Near the centre of this binding site sits a phenylalanine on a helix, a flat greasy ring with small alanines on either side and a row of acidic residues further along. A binder has to cover the ring and answer the acids. The target is a DUF4325 domain-containing protein from Ignavibacteriales, and the binder is a nanobody, a single antibody domain that makes its contacts through three loops, CDR1 to CDR3.

Target sequence: MKLYIKDIVQDTYTNAAGFALLTVLKSHLTDGQSIILSFKDSAPTSSSFLNSSIGELLDDYGFNTFKKMIKFVDLSSTQSQVLKNYFQACDCKS
Starting nanobody: QVQLVESGGGLVQAGGSLRLSCAASGSISRLYIMGWYRQAPGKQRELVAAISRRGYILYADSVKGRFTLSRDNAKNTVYLQMNSLKPEDTAVYYCNVMRRRSYWGQGTQVTVSS

Predicted structure:
Amino acid sequence: MKLYIKDIVQDTYTNAAGFALLTVLKSHLTDGQSIILSFKDSAPTSSSFLNSSIGELLDDYGFNTFKKMIKFVDLSSTQSQVLKNYFQACDCKS
Amino acid sequence: QVQLVESGGGLVQAGGSLRLSCAASGSISRLYIMGWYRQAPGKQRELVAAISRRGYILYADSVKGRFTLSRDNAKNTVYLQMNSLKPEDTAVYYCNVMRRRSYWGQGTQVTVSS
Repeated sequence: MKLYIKDIVQDTYTNAAGFALLTVLKSHLTDGQSIILSFKDSAPTSSSFLNSSIGELLDDYGFNTFKKMIKFVDLSSTQSQVLKNYFQACDCKS
Repeated sequence: QVQLVESGGGLVQAGGSLRLSCAASGSISRLYIMGWYRQAPGKQRELVAAISRRGYILYADSVKGRFTLSRDNAKNTVYLQMNSLKPEDTAVYYCNVMRRRSYWGQGTQVTVSS
């Protein structure tokens, strides 16, 4: 299932927007679908946004299961670094 | 398995209030995303309000300021306080609980007359 962040959220910096993303992702994951999440034409995400979206998924699934279920595509260099930093802060080394 | 028991729906005059509750039981050992969706006849089901495991709360724009979601963690229960009800709030309201699986209540009718 390919999803575009720009079509789901109104911003990329608030907890509310991150949780809106989370509800959409979870609806697909609970149906047994894997997700390709595109960051095309979206601004880089803040830690507040990630805490209410990706962080909640990491709590539920753990990093190893999470990375099998969701792939990120169309990342700018900035957004790629934001995600790398976020995962490093959660100590998600295998 | 997760069992959901919904209550609190009914008929109310515009401007009135209702309080919905949803108690989750069964194979629940941790908090999940819990919330309420609604569906009016001929419309798609839409999110009304949800609370995440970490405690973040999301409301649909159409209900912000009028509806309040709360959770009693000890009872695994969410409450939706619906104030200043409008006829357009008329719908079947469904409790939803999501962890690795999604569970739905049977729905409770809310009817707001003018």

Residues are counted straight along each chain, not by an antibody numbering scheme. Every structure and every binding effect described here is computed, not measured.

The ring is the target's Phe19. In the starting model, the binder's Ile33, Ala50, Ser52, Tyr56 and Leu58 all pack against it. The binder's Arg53, Arg54 and Arg100 face the acidic stretch of the target, Glu56, Asp59 and Asp60, while the backbone of the binder's Arg99 hydrogen-bonds to the target's Lys26. This starting design is the first reference. Each candidate below is compared with the reference of the moment.

Problem: Does tyrosine in place of Leu31, in CDR1, reduce the binder's predicted affinity for the target?

Solution: No, the prediction is that it raises it. Leu31 makes no lasting contact with the target, whereas Tyr31 packs against the target's Asp59. The backbone of the binder's Arg53 loses its hydrogen bond to Glu56 along the way. The larger aromatic side chain probably gains enough surface to outweigh that loss. Tyr31 is carried forward in the new reference.

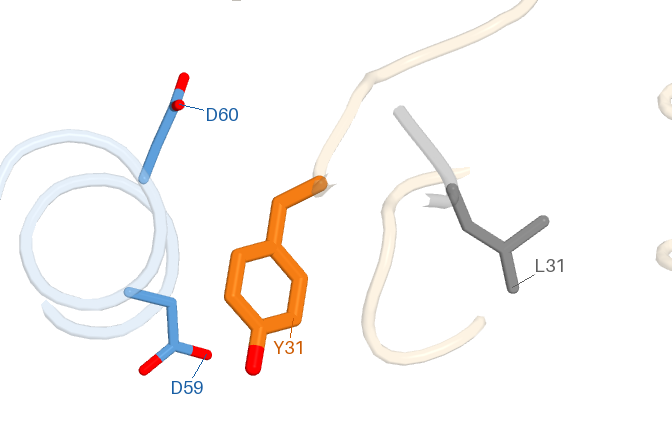
Tyrosine (orange) in place of Leu31 (gray), with the target's Asp59 and Asp60 in blue. Here and below, any dashes link polar atoms that lie close in one sampled model; the text follows the consensus of the predictions, so the two can differ.

Problem: What consequence do two mutations, proline in place of Tyr56 in CDR2 and proline in place of Arg100 in CDR3, have for the predicted binding of the binder to the target?

Solution: Binding is predicted to become far weaker. In the reference, Tyr56 packs on the target's Asn15, Phe19, Asn51 and Ser52. Arg100 hydrogen-bonds to the backbone of Asp60, forms a salt bridge with it and packs on Tyr61. The candidate's model is too uncertain to show what replaces these contacts. Proline can supply neither the aromatic ring nor the positive charge, which likely contributes, but the two mutations can't be separated. The reference stands.

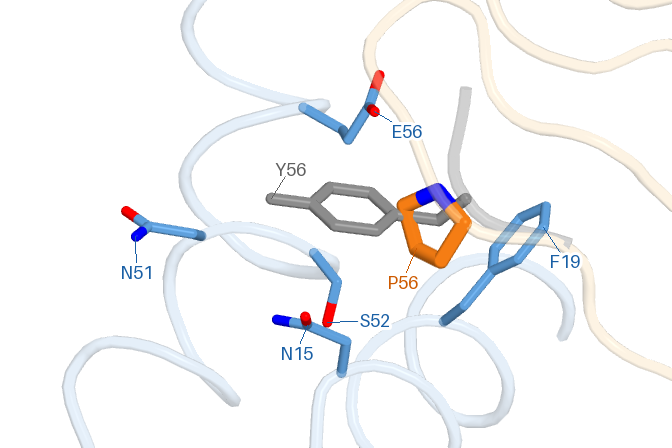
Proline in place of Tyr56, near the target's Asn15, Phe19, Asn51, Ser52 and Glu56.

Problem: Do three CDR2 mutations, asparagine in place of Ser52, proline in place of Arg53 and proline in place of Leu58, strengthen the predicted binding of the binder to the target?

Solution: No, binding is predicted to get much weaker. The reference has Ser52 packing on Phe19 and Glu56 and hydrogen-bonding to Glu56, Arg53 in a salt bridge with Asp59, and Leu58 packing on Phe19 and Ala20. No dependable arrangement emerges for the candidate. Losing the positive charge of Arg53 opposite an acid is one likely cost, though the trial doesn't say which mutation does the most harm. The reference is kept.

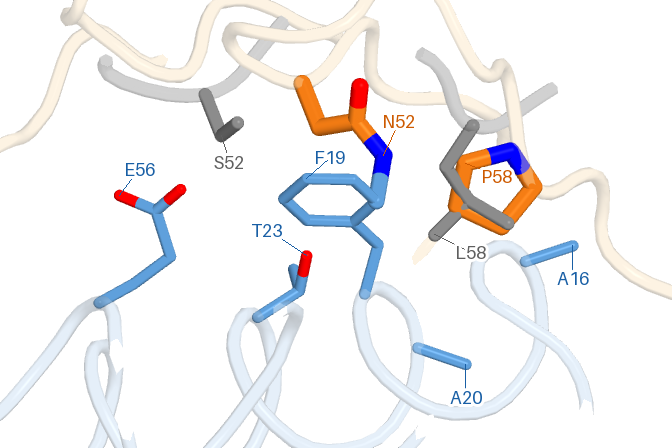
Proline in place of Leu58 and asparagine in place of Ser52, with the target's Ala16, Phe19, Ala20, Thr23 and Glu56.

Problem: Does asparagine in place of Tyr31 reduce the binder's predicted affinity for the target?

Solution: Yes, it is predicted to reduce it. Tyr31 packs on the target's Asp59, while Asn31 only grazes Asp60. The backbone of Arg53 regains its hydrogen bond to Glu56, but Arg100 loses its salt bridge with Asp60. As this is a single mutation, the drop belongs to position 31. The small polar side chain probably can't replace the surface the aromatic ring covers. Tyr31 stays in the reference.

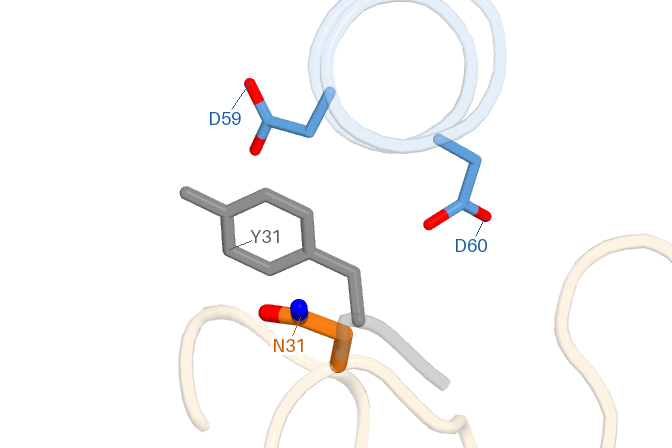
Asparagine in place of Tyr31, beside the target's Asp59 and Asp60.

Problem: What consequence do valine in place of Ile33, tyrosine in place of Leu58 and alanine in place of Arg101 have for the predicted binding of the binder to the target?

Solution: Binding is predicted to become weaker, and the contacts don't explain why. Val33 still packs on Phe19, Leu22 and Lys26, Tyr58 still packs on Phe19 and Ala20, and residue 101 stays at the margin of Thr30 either way. The candidate even gains packing of the binder's Leu47 on Thr23 and a salt bridge from Arg99 to Asp60. With three mutations together, none can be singled out. The reference is unchanged.

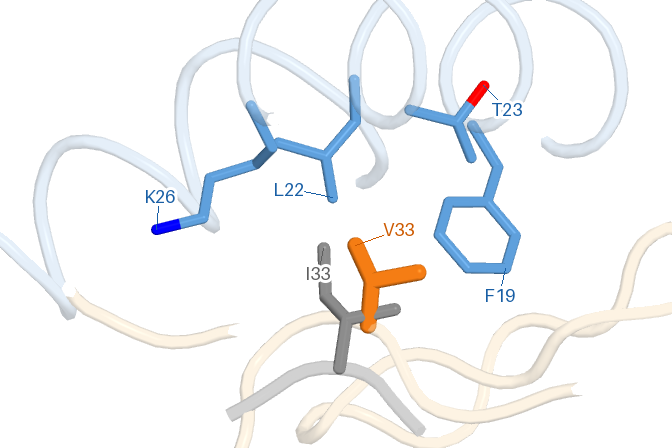
Valine in place of Ile33, facing the target's Phe19, Leu22, Thr23 and Lys26.

Problem: Do alanine in place of Ile33 and aspartate in place of Arg101 strengthen the predicted binding of the binder to the target?

Solution: No, binding is predicted to get far weaker. Ile33 fills the space against Phe19, Leu22 and Lys26, while Arg101 has only a marginal contact with Thr30. The candidate's placement on the target is unclear, so its contacts can't be read. Alanine is much smaller than isoleucine and would likely leave greasy surface uncovered, although the change at Arg101 may also matter. The reference is retained.

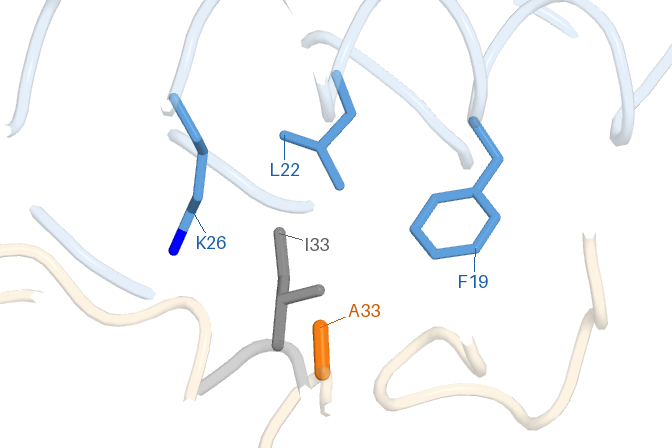
Alanine in place of Ile33, with the target's Phe19, Leu22 and Lys26.

Problem: Do proline in place of Tyr31 and tyrosine in place of Arg101 reduce the binder's predicted affinity for the target?

Solution: Yes, the pair is predicted to reduce it. Pro31 holds no lasting contact where Tyr31 packed on Asp59, and Tyr101 touches Thr30 as lightly as Arg101 did. The neighbouring Tyr32 now packs on Asp60, but Arg100 loses both its salt bridge with Asp60 and its hydrogen bond to that residue's backbone. The lost charge pairing probably contributes; the shares of the two mutations remain unknown. The reference doesn't change.

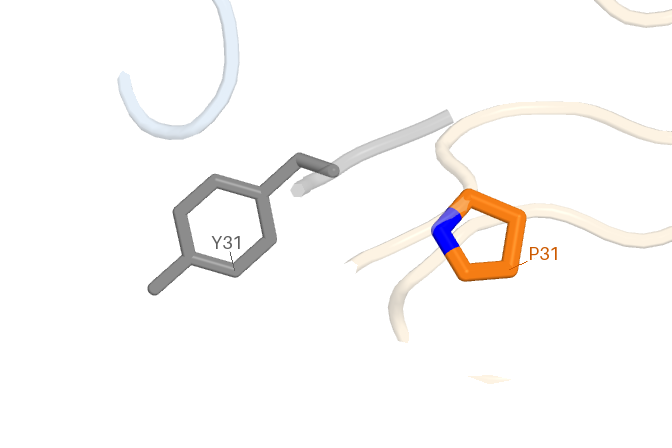
Proline in place of Tyr31, a position where no target residue lies close enough to be drawn.

Problem: What consequence do leucine in place of Ile33, methionine in place of Ile57 and aspartate in place of Ser102 have for the predicted binding of the binder to the target?

Solution: Binding is predicted to become far weaker. The reference has Ile33 against Phe19, Leu22 and Lys26, Ile57 at the edge of Phe19, and Ser102 packing on Thr30. None of the replacements can be placed with confidence. Leucine is as greasy as isoleucine and similar in size, so neither property explains the fall, and the three mutations can't be told apart. The reference holds.

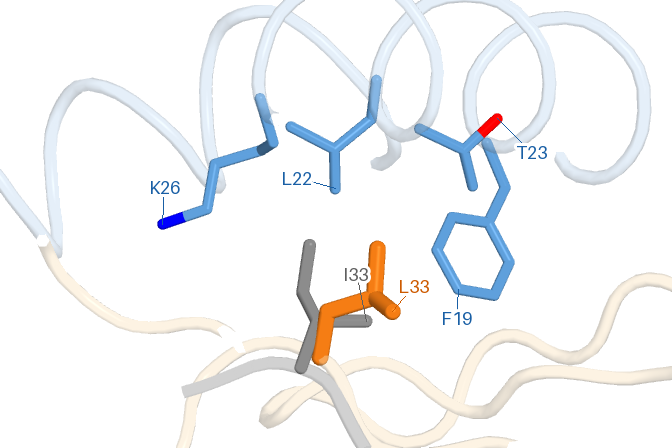
Leucine in place of Ile33, near the target's Phe19, Leu22, Thr23 and Lys26.

Problem: Does histidine in place of Tyr56 strengthen the predicted binding of the binder to the target?

Solution: No, binding is predicted to get far weaker, from this one mutation. Tyr56 packs on the target's Asn15, Phe19, Asn51 and Ser52; His56 keeps only Asn15. Around it, the binder's Ser52 loses its packing and hydrogen bond with Glu56, and Arg54 loses its hydrogen bond to the backbone of Gly55. Histidine is smaller and more polar than tyrosine, and losing Phe19 is probably part of the cost. Tyr56 remains in the reference.

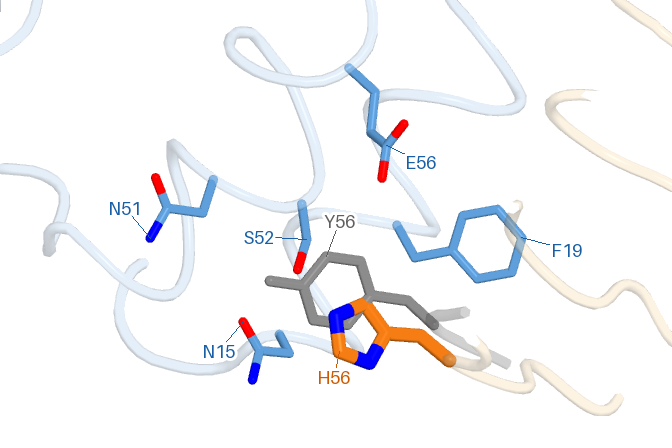
Histidine in place of Tyr56, with the target's Asn15, Phe19, Asn51, Ser52 and Glu56.

Problem: Does lysine in place of Tyr31 reduce the binder's predicted affinity for the target?

Solution: No, the prediction leaves it about the same. Lys31 has no lasting contact of its own, and Arg100 gives up its salt bridge with Asp60. In exchange, Arg53 and Arg99 each form a salt bridge with Asp60, and the backbone of Arg53 hydrogen-bonds to Glu56. These gains likely balance the missing aromatic packing. With no improvement, the reference keeps Tyr31.

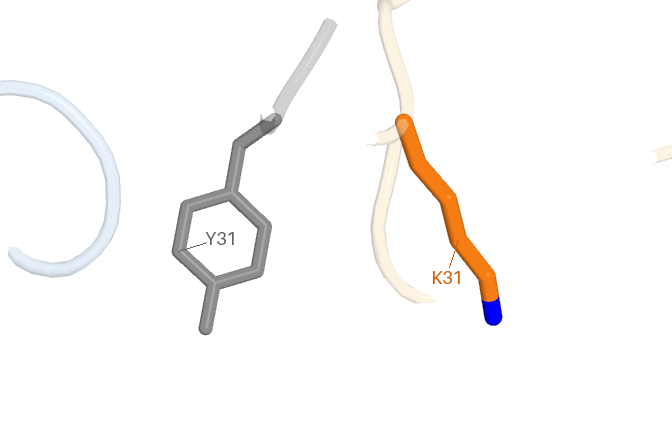
Lysine in place of Tyr31, with no target residue close enough to be drawn.

Problem: What consequence do aspartate in place of Tyr56 and leucine in place of Ile57 have for the predicted binding of the binder to the target?

Solution: Binding is predicted to become stronger. Asp56 keeps packing on Phe19 and hydrogen-bonds to the target's Ser52, though it gives up Asn15 and Asn51. Leu57, like Ile57, only brushes Phe19. Tyr32 now packs on Glu56 and Asp60 and hydrogen-bonds to Asp59, while the binder's Ser52 and Arg54 lose contacts with Glu56 and Gly55. The new work done by Tyr32 may help, but the contacts don't settle the matter. Asp56 and Leu57 both join Tyr31 in the new reference.

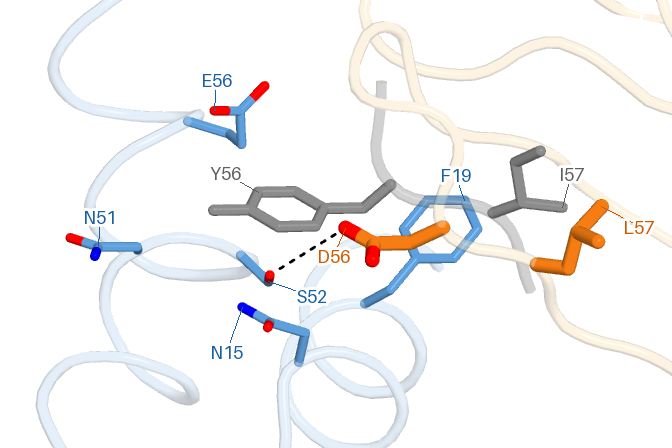
Aspartate in place of Tyr56 and leucine in place of Ile57, with the target's Asn15, Phe19, Asn51, Ser52 and Glu56.

Problem: Do lysine in place of Arg54, tyrosine in place of Asp56 and isoleucine in place of Leu57 strengthen the predicted binding of the binder to the target?

Solution: No, binding is predicted to get weaker. Lys54 preserves the salt bridge with Glu56 and packs on it as well. Tyr56 again covers Asn15, Phe19 and the target's Ser52, and Ile57 stays marginal. Tyr32 lets go of the acidic stretch, but Tyr31 takes up Asp59 and Asp60 instead. The contacts look well matched, so they don't account for the drop. The reference keeps Arg54, Asp56 and Leu57.

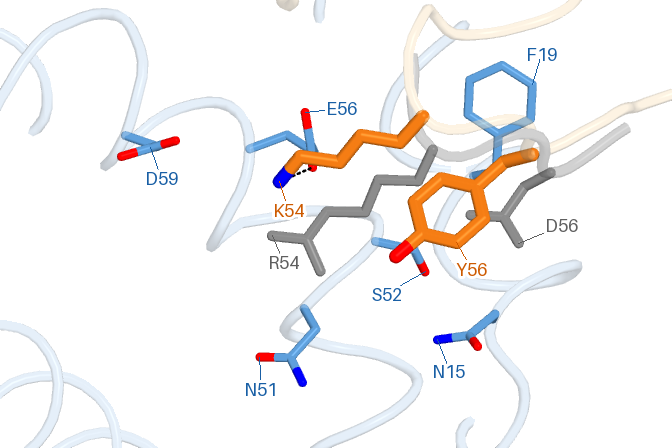
Tyrosine in place of Asp56 and lysine in place of Arg54, near the target's Asn15, Phe19, Asn51, Ser52, Glu56 and Asp59.

Problem: Do arginine in place of Tyr32 and phenylalanine in place of Ile33 reduce the binder's predicted affinity for the target?

Solution: Yes, they are predicted to reduce it greatly. Tyr32 packs on Glu56, Asp59 and Asp60 and hydrogen-bonds to Asp59, while Ile33 packs on Phe19, Leu22, Thr23 and Lys26. The model gives no trustworthy view of the replacements. Phenylalanine is bulkier than isoleucine and may crowd this greasy contact, but the part played by arginine can't be separated from it. The reference survives intact.

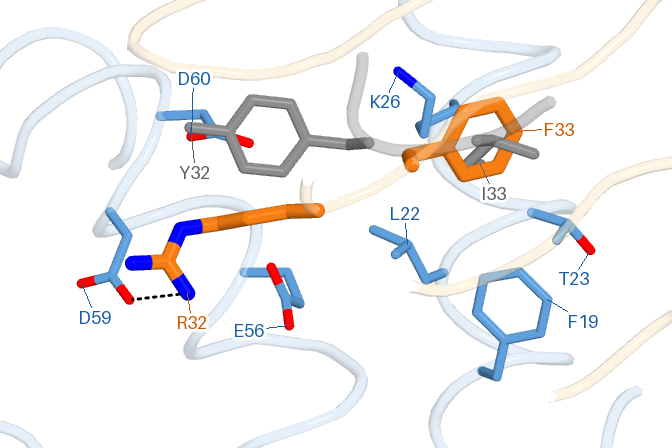
Arginine in place of Tyr32 and phenylalanine in place of Ile33, with the target's Phe19, Leu22, Thr23, Lys26, Glu56, Asp59 and Asp60.

Problem: What consequence do tyrosine in place of Asp56, tyrosine in place of Met98 and aspartate in place of Ser102 have for the predicted binding of the binder to the target?

Solution: Almost none; predicted binding is about the same. Tyr56 spreads over Asn15, Phe19, Asn51 and the target's Ser52. Tyr98 keeps Lys26, loses Ser27 and hydrogen-bonds to Tyr61. Asp102 still packs on Thr30 and adds a salt bridge with Lys26, a natural match of opposite charges. Against this, Tyr32 loses its packing on Glu56 and exchanges its hydrogen bond to Asp59 for one to that residue's backbone. Gains and losses probably cancel. None of the three mutations is carried forward.

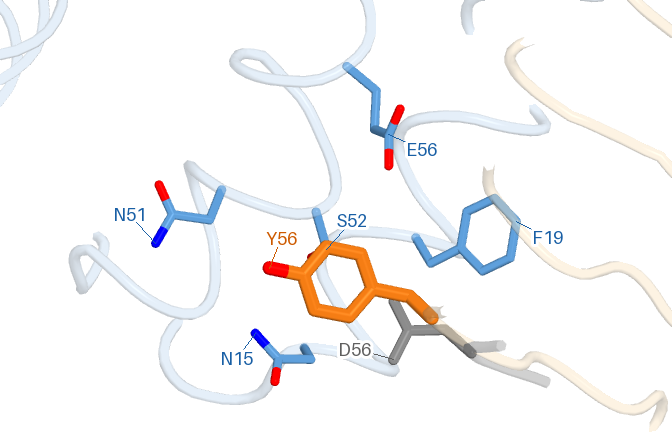
Tyrosine in place of Asp56, facing the target's Asn15, Phe19, Asn51, Ser52 and Glu56.

Problem: Do leucine in place of Tyr32 and arginine in place of Ala50 strengthen the predicted binding of the binder to the target?

Solution: No, binding is predicted to get far weaker. Tyr32 serves Glu56, Asp59 and Asp60, and the small Ala50 packs on Phe19. How the candidate would sit on the target can't be resolved. A long, charged arginine is probably a poor replacement for alanine beside a greasy ring, but leucine also removes Tyr32's hydrogen bond to Asp59, so the blame can't be divided. The reference remains.

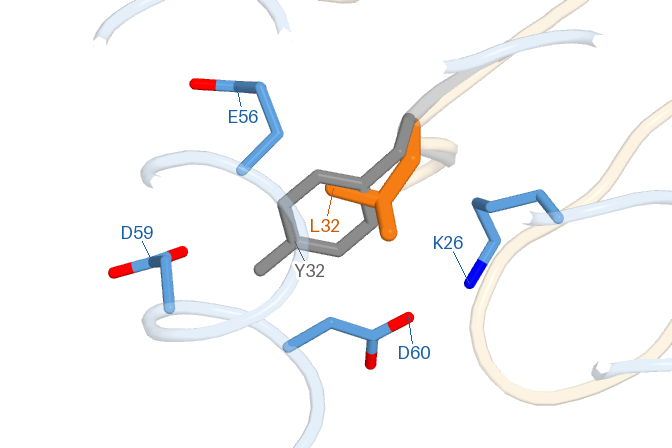
Leucine in place of Tyr32, near the target's Lys26, Glu56, Asp59 and Asp60.

Problem: Do glycine in place of Ser52 and asparagine in place of Arg99 reduce the binder's predicted affinity for the target?

Solution: No, it is predicted to stay about the same. Gly52 barely meets Phe19, where Ser52 packed on it. Asn99 loses the salt bridge with Asp60 but keeps the backbone hydrogen bond to Lys26. Tyr32 releases the acids, while Tyr31 packs on Asp59 and Asp60 and its backbone hydrogen-bonds to Lys26. Those new contacts likely compensate. The reference still has Ser52 and Arg99.

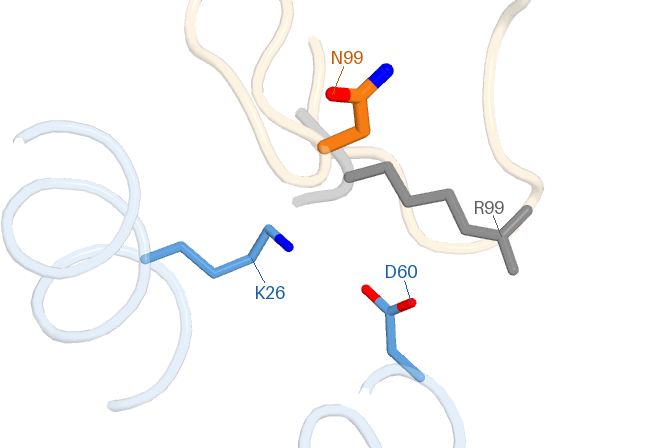
Asparagine in place of Arg99, with the target's Lys26 and Asp60.

Problem: What consequence does asparagine in place of Asp56 have for the predicted binding of the binder to the target?

Solution: Binding is predicted to become far weaker, from a single mutation. Asn56 still packs on Phe19 but loses the hydrogen bond to the target's Ser52. Tyr32 also loses its packing on Glu56 and its hydrogen bond to Asp59. Two contacts appear elsewhere: the binder's Ser52 hydrogen-bonds to Glu56, and Arg54 forms a salt bridge with Asp59. Asparagine is close to aspartate in size but uncharged, so the charge may matter here; the contacts alone don't explain so large a fall. Asp56 stays.

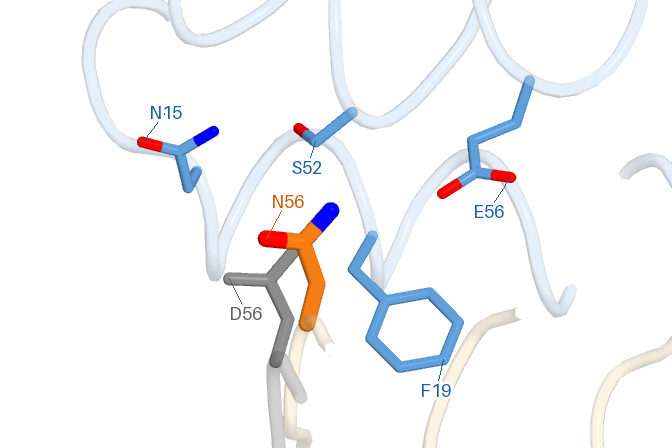
Asparagine in place of Asp56, beside the target's Asn15, Phe19, Ser52 and Glu56.

Problem: Do isoleucine in place of Asp56, isoleucine in place of Leu58 and threonine in place of Arg99 strengthen the predicted binding of the binder to the target?

Solution: Yes, they are predicted to strengthen it. Ile56 gives up the hydrogen bond to the target's Ser52 and packs on Asn15, Ala16 and Phe19. Ile58 keeps Phe19 and Ala20, exchanging Thr23 for Ala16. Thr99 loses the salt bridge with Asp60 but retains the backbone hydrogen bond to Lys26. Tyr31 takes over from Tyr32 at Asp59 and Asp60. Two greasy side chains against Phe19 and Ala16 are probably a good match, though the three mutations aren't tested apart. All three enter the reference.

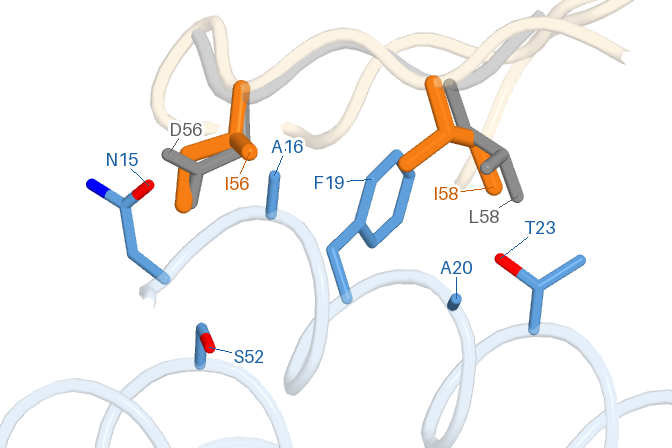
Isoleucine in place of both Leu58 and Asp56, with the target's Asn15, Ala16, Phe19, Ala20, Thr23 and Ser52.

This last candidate is the overall best, and its predicted binding is far stronger than the starting design's. It differs from the start by Tyr31, Ile56, Leu57, Ile58 and Thr99.

Final nanobody: QVQLVESGGGLVQAGGSLRLSCAASGSISRYYIMGWYRQAPGKQRELVAAISRRGILIYADSVKGRFTLSRDNAKNTVYLQMNSLKPEDTAVYYCNVMTRRSYWGQGTQVTVSS

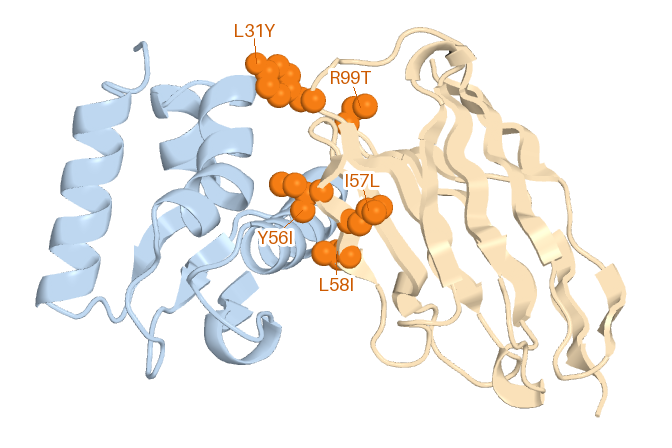
The whole final complex, target in pale blue and binder in pale orange, with the side chains that differ from the start shown as orange spheres.

What does this target want from a binder? The predictions favor a greasy patch over Phe19 and its neighbours. In the final model, Ile33, Ala50, Ile56 and Ile58 form that patch. Isoleucine is the safest choice at position 33: valine, alanine, leucine and phenylalanine all appear in weaker candidates, though always with other mutations. Ala50 is best left small, since the one candidate with arginine there does badly, again in company.

Position 56 is the most sensitive and the least tidy. Isoleucine belongs to the best design, and tyrosine and aspartate both occur in respectable ones, but histidine and asparagine, each tested alone, are predicted to be costly. Contact with Phe19 isn't enough by itself, because Asn56 keeps it. At position 58, isoleucine or leucine looks preferable to tyrosine or proline, whose effects were never isolated.

Along the acidic stretch, the predictions favor positive charge and an aromatic residue. The final model has Arg53 and Arg54 paired with Glu56, Arg53 also with Asp59, Arg30 with Asp59, and Arg100 with Asp60. Tyr31 packs on Asp59 and Asp60; lysine is tolerated there, while asparagine is worse. Tyr32 is worth keeping, as both candidates that replace it fall far behind, though each carries a second mutation.

In CDR3, Met98 packs on Thr23, Lys26 and Ser27. Position 99 seems to matter mainly through its backbone hydrogen bond to Lys26, which survives with arginine, asparagine or threonine. Proline deserves caution throughout these loops: every candidate containing it is predicted to bind less well, even if no trial tests it alone.